Scientist: How does a nanobody grip a surface made largely of loops, where acidic side chains lie among tyrosines and exposed backbone? The site belongs to a rhodanese domain-containing protein from Zygosaccharomyces, possibly just one domain of it.

The target sequence: MTNKVYEYEHIKLLSQNPNPQVVLVDVREPEEFQEINIPTSINVAYRSYPEGLAMDAETFFNTFKIRKPEYDKELVLFCASGRRASEALKIALEAGYSDVSLYPGSIKDWIRREEAGSTTPVCLS

The starting nanobody: DVQLQESGGGLVQAGGSLRLSCAASGSISSFEVIGWWRQAPGKEREFVARIAKSGSTLLADSVKGRFTISIDSAENTLALQMNRLKPEDTAVYYCFAARSRPYWGQGTQVTVSS

In silico complex, binder last:
């Protein structure tokens, strides 16, 4: 089984220009998500709810307070460094999502790349 | 509740063809997706093909160019045409439909001999 892999540049474009057919899914815990997150992403905590993406739509909404992504969407999963996202991918596929991708660099890569884009390099002043 | 019943499985020589059908107990057009998954012995269930409500199709890379998925609205059935079959296509094939939750058929065995 081959799943698409996203790089920072593609994630950045999606964060700025949402595609209604693509859902960015952050599988970190809520405290991690609240501290920093990728714009437009939803939070489906894997550690607290390993079967989260397998829940029916009503249970999902009651648990996460967001609408469950429709089954025809592409889900792009990420976490802190990619490990939880790879496990959540298996759950999503078993639950019936047919288009599931990873952003393996995850939040660590996002932070690094967002900081590299800063125009105020402190170390030179 | 949704009932899905597969048919058309069987034994076929490598290079041959089979056509699977799935009858649904509700309007097929009401689902967000309808499609096929398969499970080989000792492996996890894997995606094969699906049609979204919009009519958009998606096939797994392993079957692109060999399998075709279609809906017969008059018969309210889903079909999977499988051509140029390989031994690695041997699996139980499950009809699948989802809207608020997934529904699975009982599965039909496809065996491809070399």
């Amino acid at each position: 089984m081959t799943n698409k892999v996203y790089e920072y540049e593609h994630i950045k474009l999606l964060s700025q220009n949402p595609n209604p057919q693509v859902v960015l899914v952050d599988v970190r815990e809520p405290e991690e998500f609240q501290e920093i997150n990728i714009p437009t992403s939803i939070n489906v905590a894997y550690r607290s709810y390993p079967e989260g993406l397998a829940m029916d739509a009503e249970t999902f909404f009651n648990t996460f307070k967001i609408r469950k992504p429709e089954y025809d969407k592409e889900l792009v999963l990420f976490c802190a460094s990619g490990r939880r996202a790879s496990e959540a991918l298996k759950i999503a596929l078993e639950a019936g999502y047919s288009d599931v991708s990873l952003y393996p660099g995850s939040i660590k890569d996002w932070i690094r790349r967002e900081e590299a884009g800063s125009t105020t390099p402190v170390c030179l002043s | 509740d949704v009932q899905l019943q597969e048919s058309g499985g069987g034994l076929v020589q490598a290079g041959g063809s089979l056509r699977l059908s799935c009858a649904a107990s509700g309007s097929i057009s009401s689902f967000e997706v309808i499609g096929w998954w398969r499970q080989a012995p000792g492996k996890e269930r894997e995606f094969v093909a699906r049609i979204a409500k919009s009519g958009s199709t998606l096939l797994a890379d392993s079957v692109k160019g060999r399998f075709t998925i279609s809906i017969d609205s008059a018969e309210n059935t889903l079909a999977l045409q499988m051509n140029r079959l390989k031994p690695e296509d041997t699996a139980v094939y499950y009809c699948f439909a989802a809207r608020s939750r997934p529904y699975w058929g009982q599965g039909t065995q496809v065996t491809v001999s070399s």

Colleague: All the structures and binding changes here are computed predictions, with no laboratory measurement behind them. Numbering runs sequentially along each chain, without an antibody scheme. The site spans the target's D56 and A57, the loop from E70 to D72, and the stretch from L93 to D99.

Scientist: Take E32→P in the nanobody's CDR1. The glutamate lies against the target's E70, despite their like charges, and hydrogen-bonds to the backbone of Y71.

Colleague: The predicted loss is large, and the complex has no reliable arrangement. Proline removes the charge conflict, but it probably sacrifices the hydrogen bond and constrains the loop.

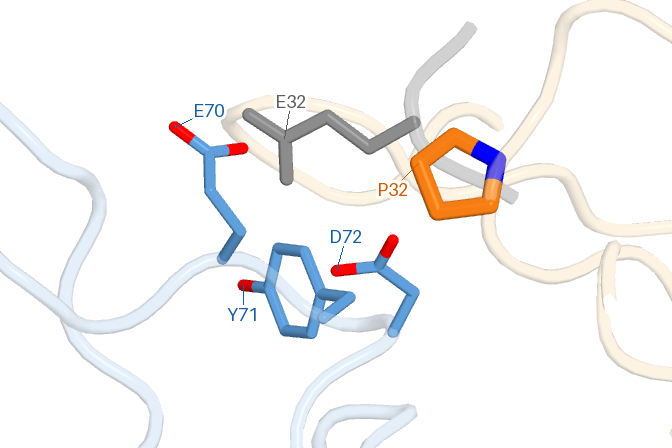
E32→P near the target's E70, Y71 and D72, with the old side chain gray, the new one orange and target residues blue. Here and below, any dashes link polar atoms that lie close in one sampled model; the text counts only contacts that most of the models share.

Scientist: What about T57→I in CDR2, where threonine makes no consistent contact with the target?

Colleague: The modelled interaction gets stronger, and this design becomes the parent sequence. Isoleucine makes no consistent contact either, so the contacts don't explain the gain.

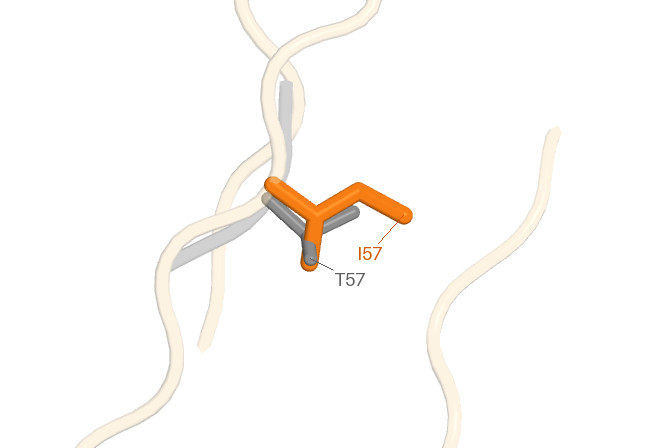
T57→I, with no target residue near enough to draw.

Scientist: In CDR3, the backbone of S100 hydrogen-bonds to the backbone of the target's A57. How does S100→I fare?

Colleague: Predicted affinity falls sharply, and the binder's placement becomes uncertain. A bulky, branched side chain may keep the two backbones from meeting comfortably.

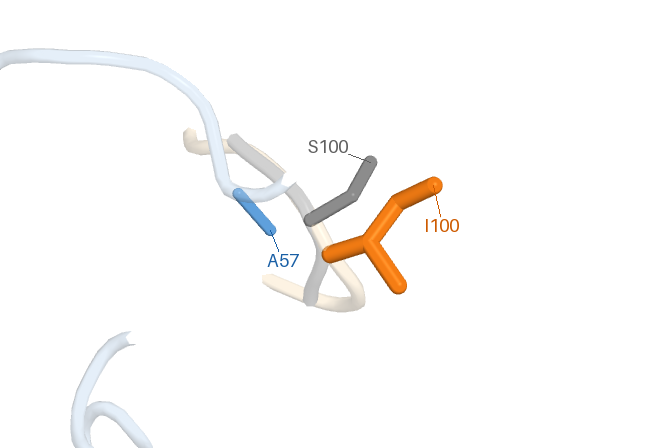
S100→I beside the target's A57.

Scientist: R50, in CDR2, hydrogen-bonds to the backbone of the target's D72. What happens with R50→N?

Colleague: It is predicted to bind much more weakly, with no dependable binding mode. Asparagine can donate hydrogen bonds, but it likely lacks the reach, and it gives up a positive charge near an acidic loop.

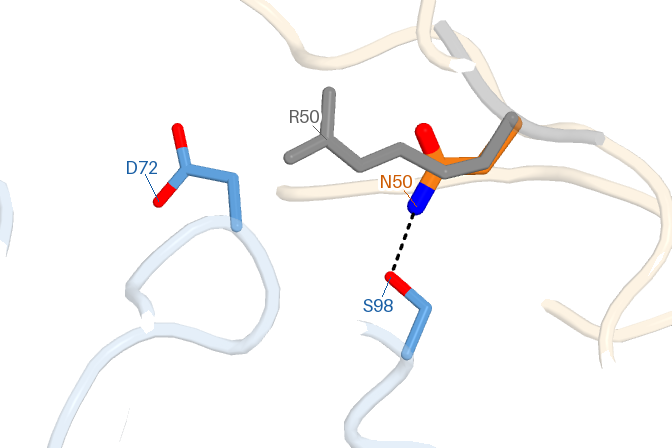
R50→N with the target's D72 and S98.

Scientist: And R50→Y, putting an aromatic ring in place of that same arginine?

Colleague: That is predicted to be very harmful too, and the docking is again unresolved. Since both a small amide and a large ring do poorly, the position seems to need arginine's combination of length, flexibility and charge.

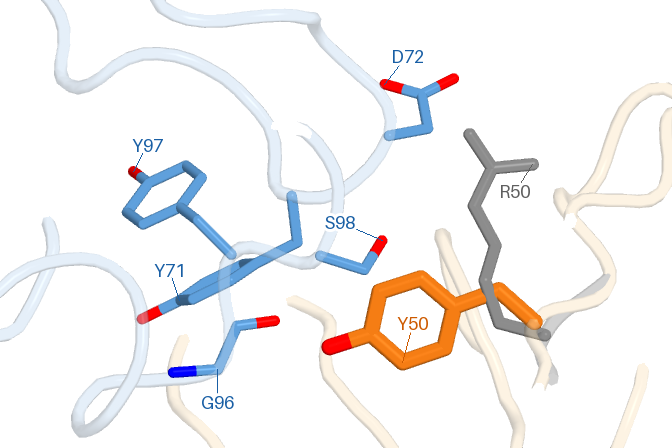
R50→Y overlaid on the parent's pose, with the target's Y71, D72, G96, Y97 and S98.

Scientist: The binder's R99, in CDR3, only grazes the target's Y71. What does R99→D do?

Colleague: The modelled interaction gets weaker. Aspartate still grazes Y71, but the binder shifts, and its L58 loses contact with the target's D99. Reversing the charge may be unfavorable near so acidic a site, even with little direct contact.

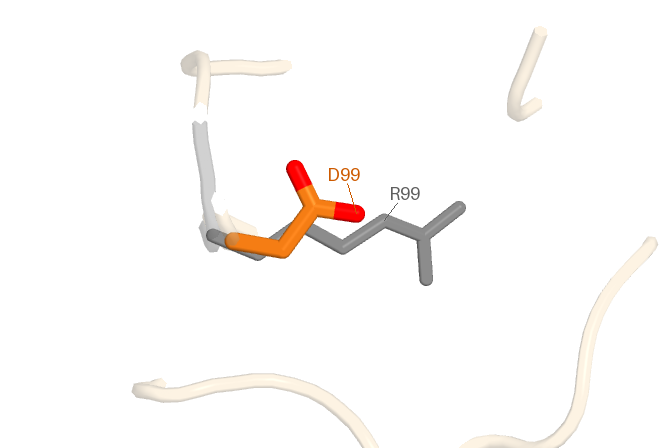
R99→D, with no target residue within drawing range.

Scientist: Consider E32→I. In the parent sequence, the glutamate rests against the target's E70 and Y71 and bonds to the Y71 backbone.

Colleague: Predicted affinity drops steeply, leaving no trustworthy model of the complex. Isoleucine offers a hydrophobic surface but no side-chain hydrogen bond, which suggests that packing alone is insufficient here.

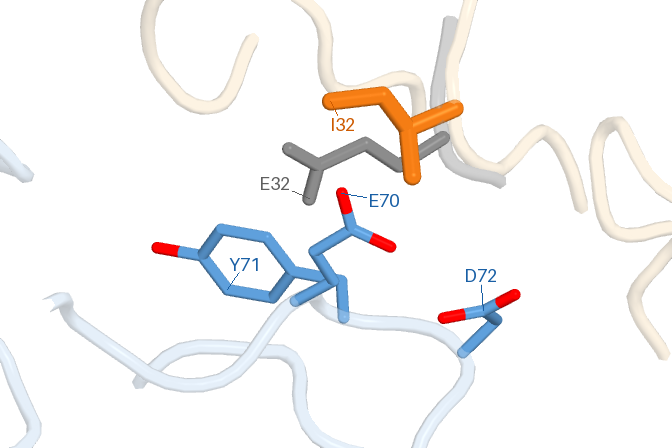
E32→I superimposed on the parent's pose, near the target's E70, Y71 and D72.

Scientist: How about P102→L? This CDR3 proline lightly brushes the target's Y71 and A95.

Colleague: There is a large predicted loss, and the binder finds no settled position. Such light contacts hardly account for that. Proline's ring may instead hold CDR3 in a useful shape that leucine cannot maintain.

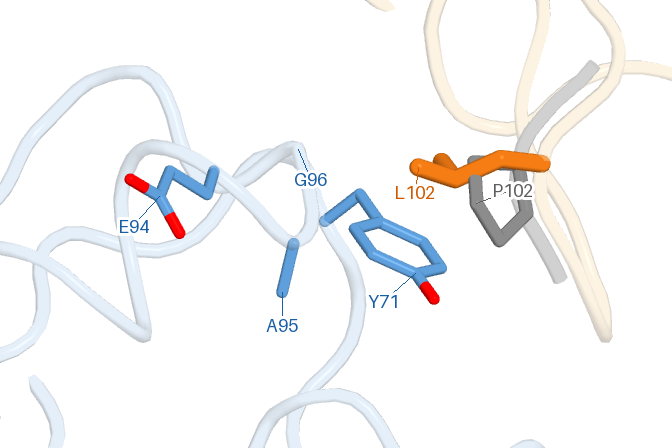
P102→L with the target's Y71, E94, A95 and G96.

Scientist: L58, in CDR2, sits against the target's S98 and D99. What comes of L58→G?

Colleague: The design is predicted to bind more weakly. Glycine makes only a glancing contact with the target's M1, and the binder's R50 loses its hydrogen bond to the D72 backbone. Leucine's bulk probably steadies this side of the interface.

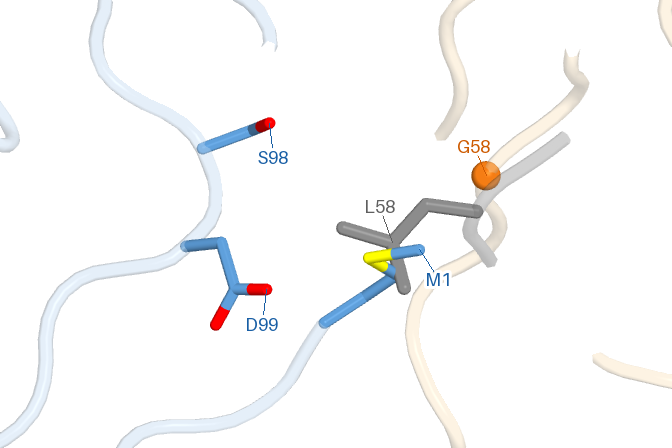
L58→G with the target's M1, S98 and D99.

Scientist: The binder's A98, in CDR3, lies against the target's Y71. What does A98→W bring?

Colleague: The modelled interaction gets far weaker, with no clear docking arrangement. Tryptophan can stack with tyrosine, but it needs room, and a space that suits a methyl group is likely too tight.

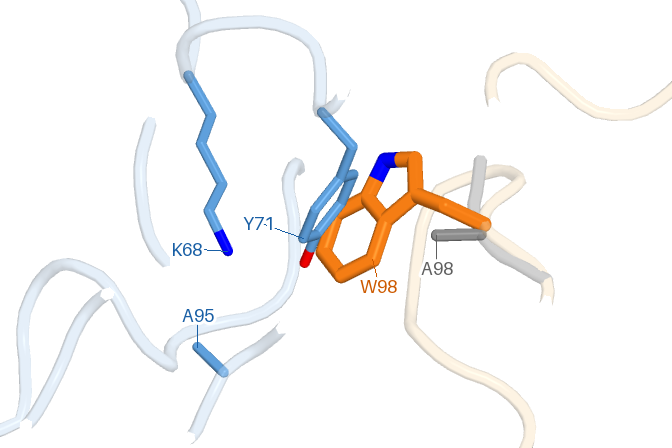
A98→W placed on the parent's pose, with the target's K68, Y71 and A95.

Scientist: And A52→I, where the CDR2 alanine contacts the target's D72?

Colleague: Predicted affinity falls a long way, and the orientation of the binder is uncertain. Isoleucine may crowd the aspartate, or shield its charge from water without offering a polar partner.

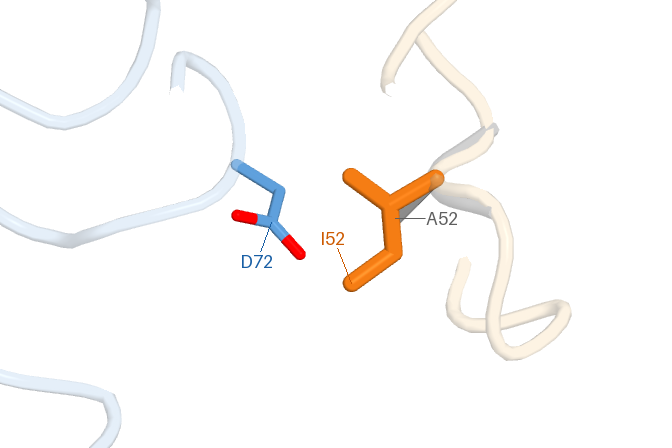
A52→I overlaid on the parent's pose beside the target's D72.

Scientist: R101, in CDR3, just skims the target's D56 and Y71. How does R101→D turn out?

Colleague: It gives a predicted loss. The binder adopts a different pose, with the new aspartate near another acid, the target's E87. Arginine's attraction to D56 may help orient the original complex, whereas aspartate would be repelled.

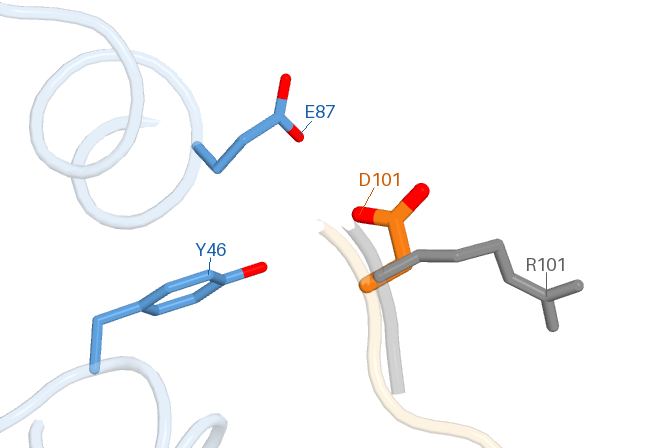
R101→D with the target's Y46 and E87, the old binder superimposed on the new pose.

Scientist: With E32→R, the glutamate that bonds to the target's Y71 backbone and sits by E70 takes the opposite charge. What is the result?

Colleague: The substitution is predicted to be very harmful, and no convincing complex emerges. A salt bridge to E70 looks plausible on paper, but arginine is longer and donates hydrogen bonds where glutamate accepts them. That backbone bond apparently matters more than charge matching.

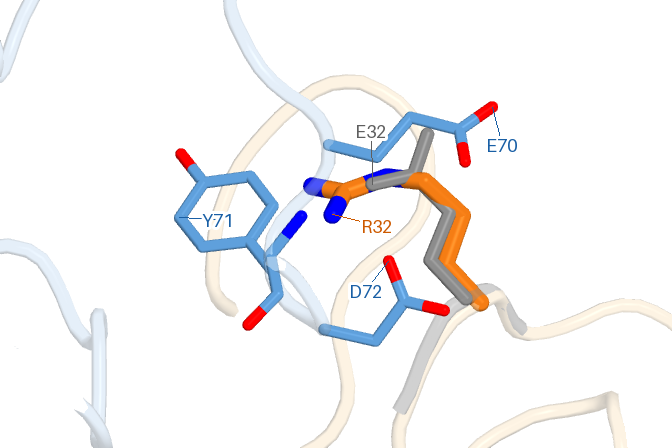
E32→R laid onto the parent's pose, near the target's E70, Y71 and D72.

Scientist: What about R101→E, a longer acid replacing the arginine that skims the target's D56 and Y71?

Colleague: It is predicted to bind far more weakly. The pose differs from the parent's, and glutamate has no lasting target contact. Both acids displace the binder, consistent with negative charge being unwelcome here, though the contacts don't explain why glutamate fares worse.

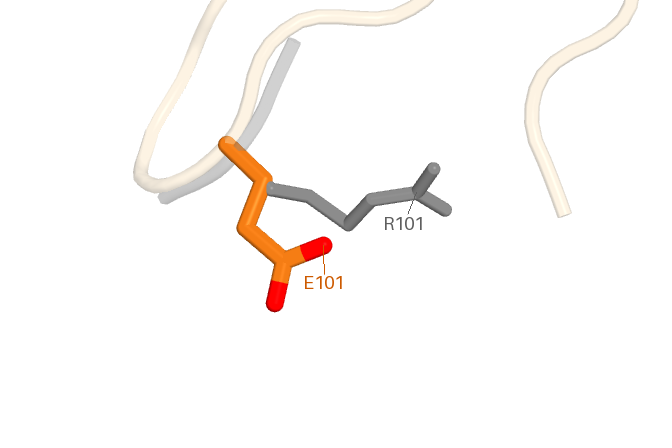
R101→E with the old binder superimposed on the new pose and no target residue close enough to show.

Scientist: The binder's F96, in CDR3, rests on the target's G96. What does F96→T do?

Colleague: The predicted loss is severe, and the docking becomes unreliable. Glycine leaves its backbone open for a flat ring to cover, and threonine is probably too small to do the same.

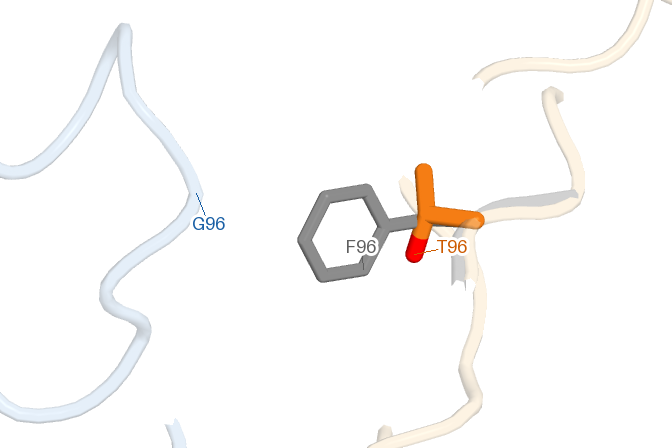
F96→T overlaid on the parent's pose beside the target's G96.

Scientist: E32→D shortens the side chain that contacts the target's E70 and Y71 and bonds to the Y71 backbone. How does that compare?

Colleague: Predicted affinity falls, though less than with the other replacements there. Aspartate keeps the hydrogen bond and stays against the like-charged E70, but no longer packs against Y71. In the framework, R45 loses a hydrogen bond to the target's E94 backbone, and F47 loses contact with the target's M1. The carboxylate seems to preserve docking, while glutamate's length gives the better fit.

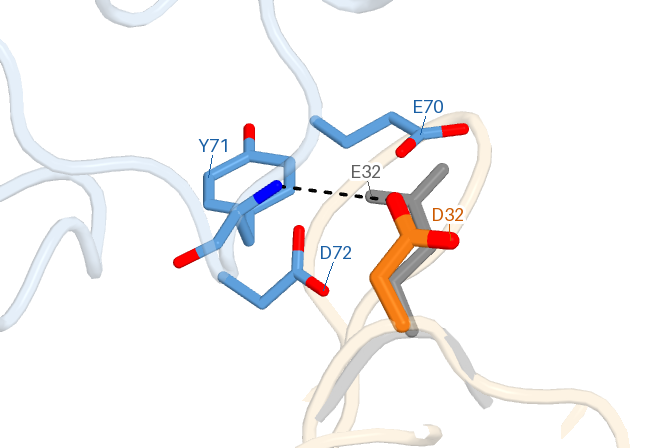
E32→D with the target's E70, Y71 and D72.

Scientist: And F96→N, exchanging the ring over the target's G96 for an amide?

Colleague: Here the modelled interaction gets much weaker, with no well-defined placement. Like threonine, asparagine is smaller and more polar, which supports the idea that this spot needs a broad nonpolar surface.

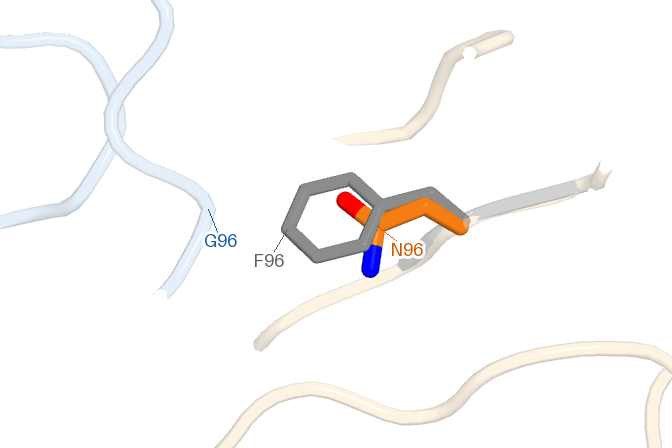
F96→N placed on the parent's pose next to the target's G96.

Scientist: What happens with S100→G, at the serine whose backbone pairs with the target's A57?

Colleague: It is predicted to bind more tightly and becomes the parent sequence, keeping T57→I. The backbone hydrogen bond remains, although the binder's F47 loses contact with the target's M1. Glycine may let the loop approach A57 with less strain or crowding, the reverse of isoleucine's likely effect.

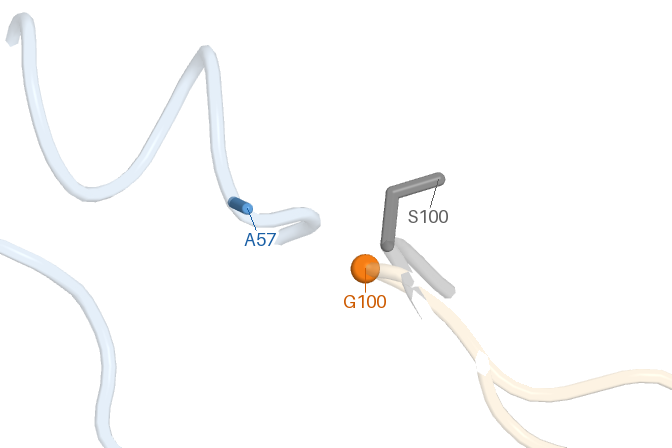
S100→G beside the target's A57.

Scientist: From that parent sequence, what about G100→T, at the glycine now bonded to the target's A57?

Colleague: Predicted affinity falls markedly. The A57 bond survives, but the binder's R50 trades its bond to the target's D72 backbone for one to the target's S98. Threonine branches close to the backbone, as isoleucine does, and that bulk may disturb the fit across the interface.

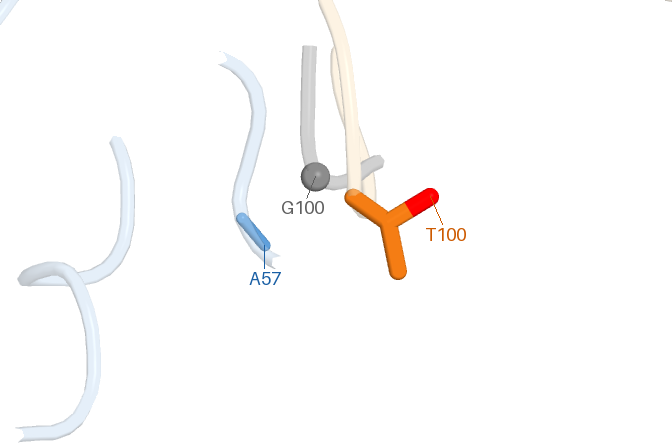
G100→T beside the target's A57.

Scientist: Which design comes out best overall?

Colleague: The one carrying T57→I/S100→G. It is predicted to bind far more tightly than the starting nanobody, though its modelled interface is only moderately certain.

Its sequence: DVQLQESGGGLVQAGGSLRLSCAASGSISSFEVIGWWRQAPGKEREFVARIAKSGSILLADSVKGRFTISIDSAENTLALQMNRLKPEDTAVYYCFAARGRPYWGQGTQVTVSS

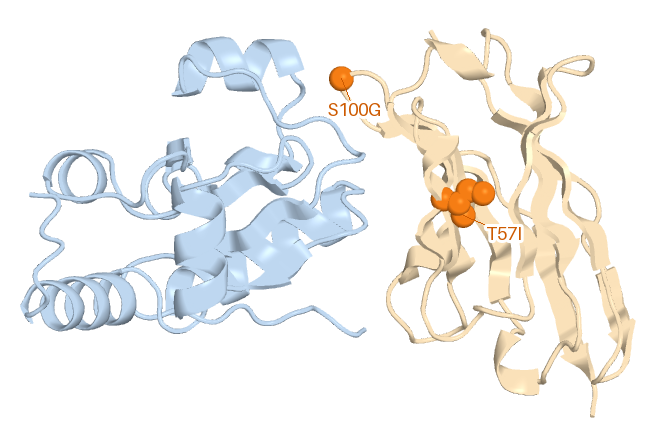
The final complex, with the target pale blue, the binder pale orange and the side chains that differ from the start as orange spheres.

Scientist: So what does this target want from a binder?

Colleague: The predictions favor hydrogen bonds to its exposed backbone: the binder's E32 to Y71, R50 to D72, and G100 to A57. Position 32 does best with a long carboxylate, even beside the target's E70, and position 50 with arginine. At position 100, glycine is preferred over serine, and branched side chains fare badly.

Around those bonds, they favor the binder's F96 ring over the target's G96, and L58 against the target's D99. The binder's A52 and A98 appear to need to stay small against the target's D72 and Y71. Its V33, W37 and F47 also contribute packing, but their preferences are untested. Isoleucine at binder position 57 is favored without an evident contact.

In CDR3, the predictions favor keeping R99, P102 and R101, which ends up against the target's D56. They argue against acids in place of those arginines, added bulk at the close contacts, stripping away the F96 or L58 side chain, and giving up a backbone hydrogen bond just to remove a like-charge pair.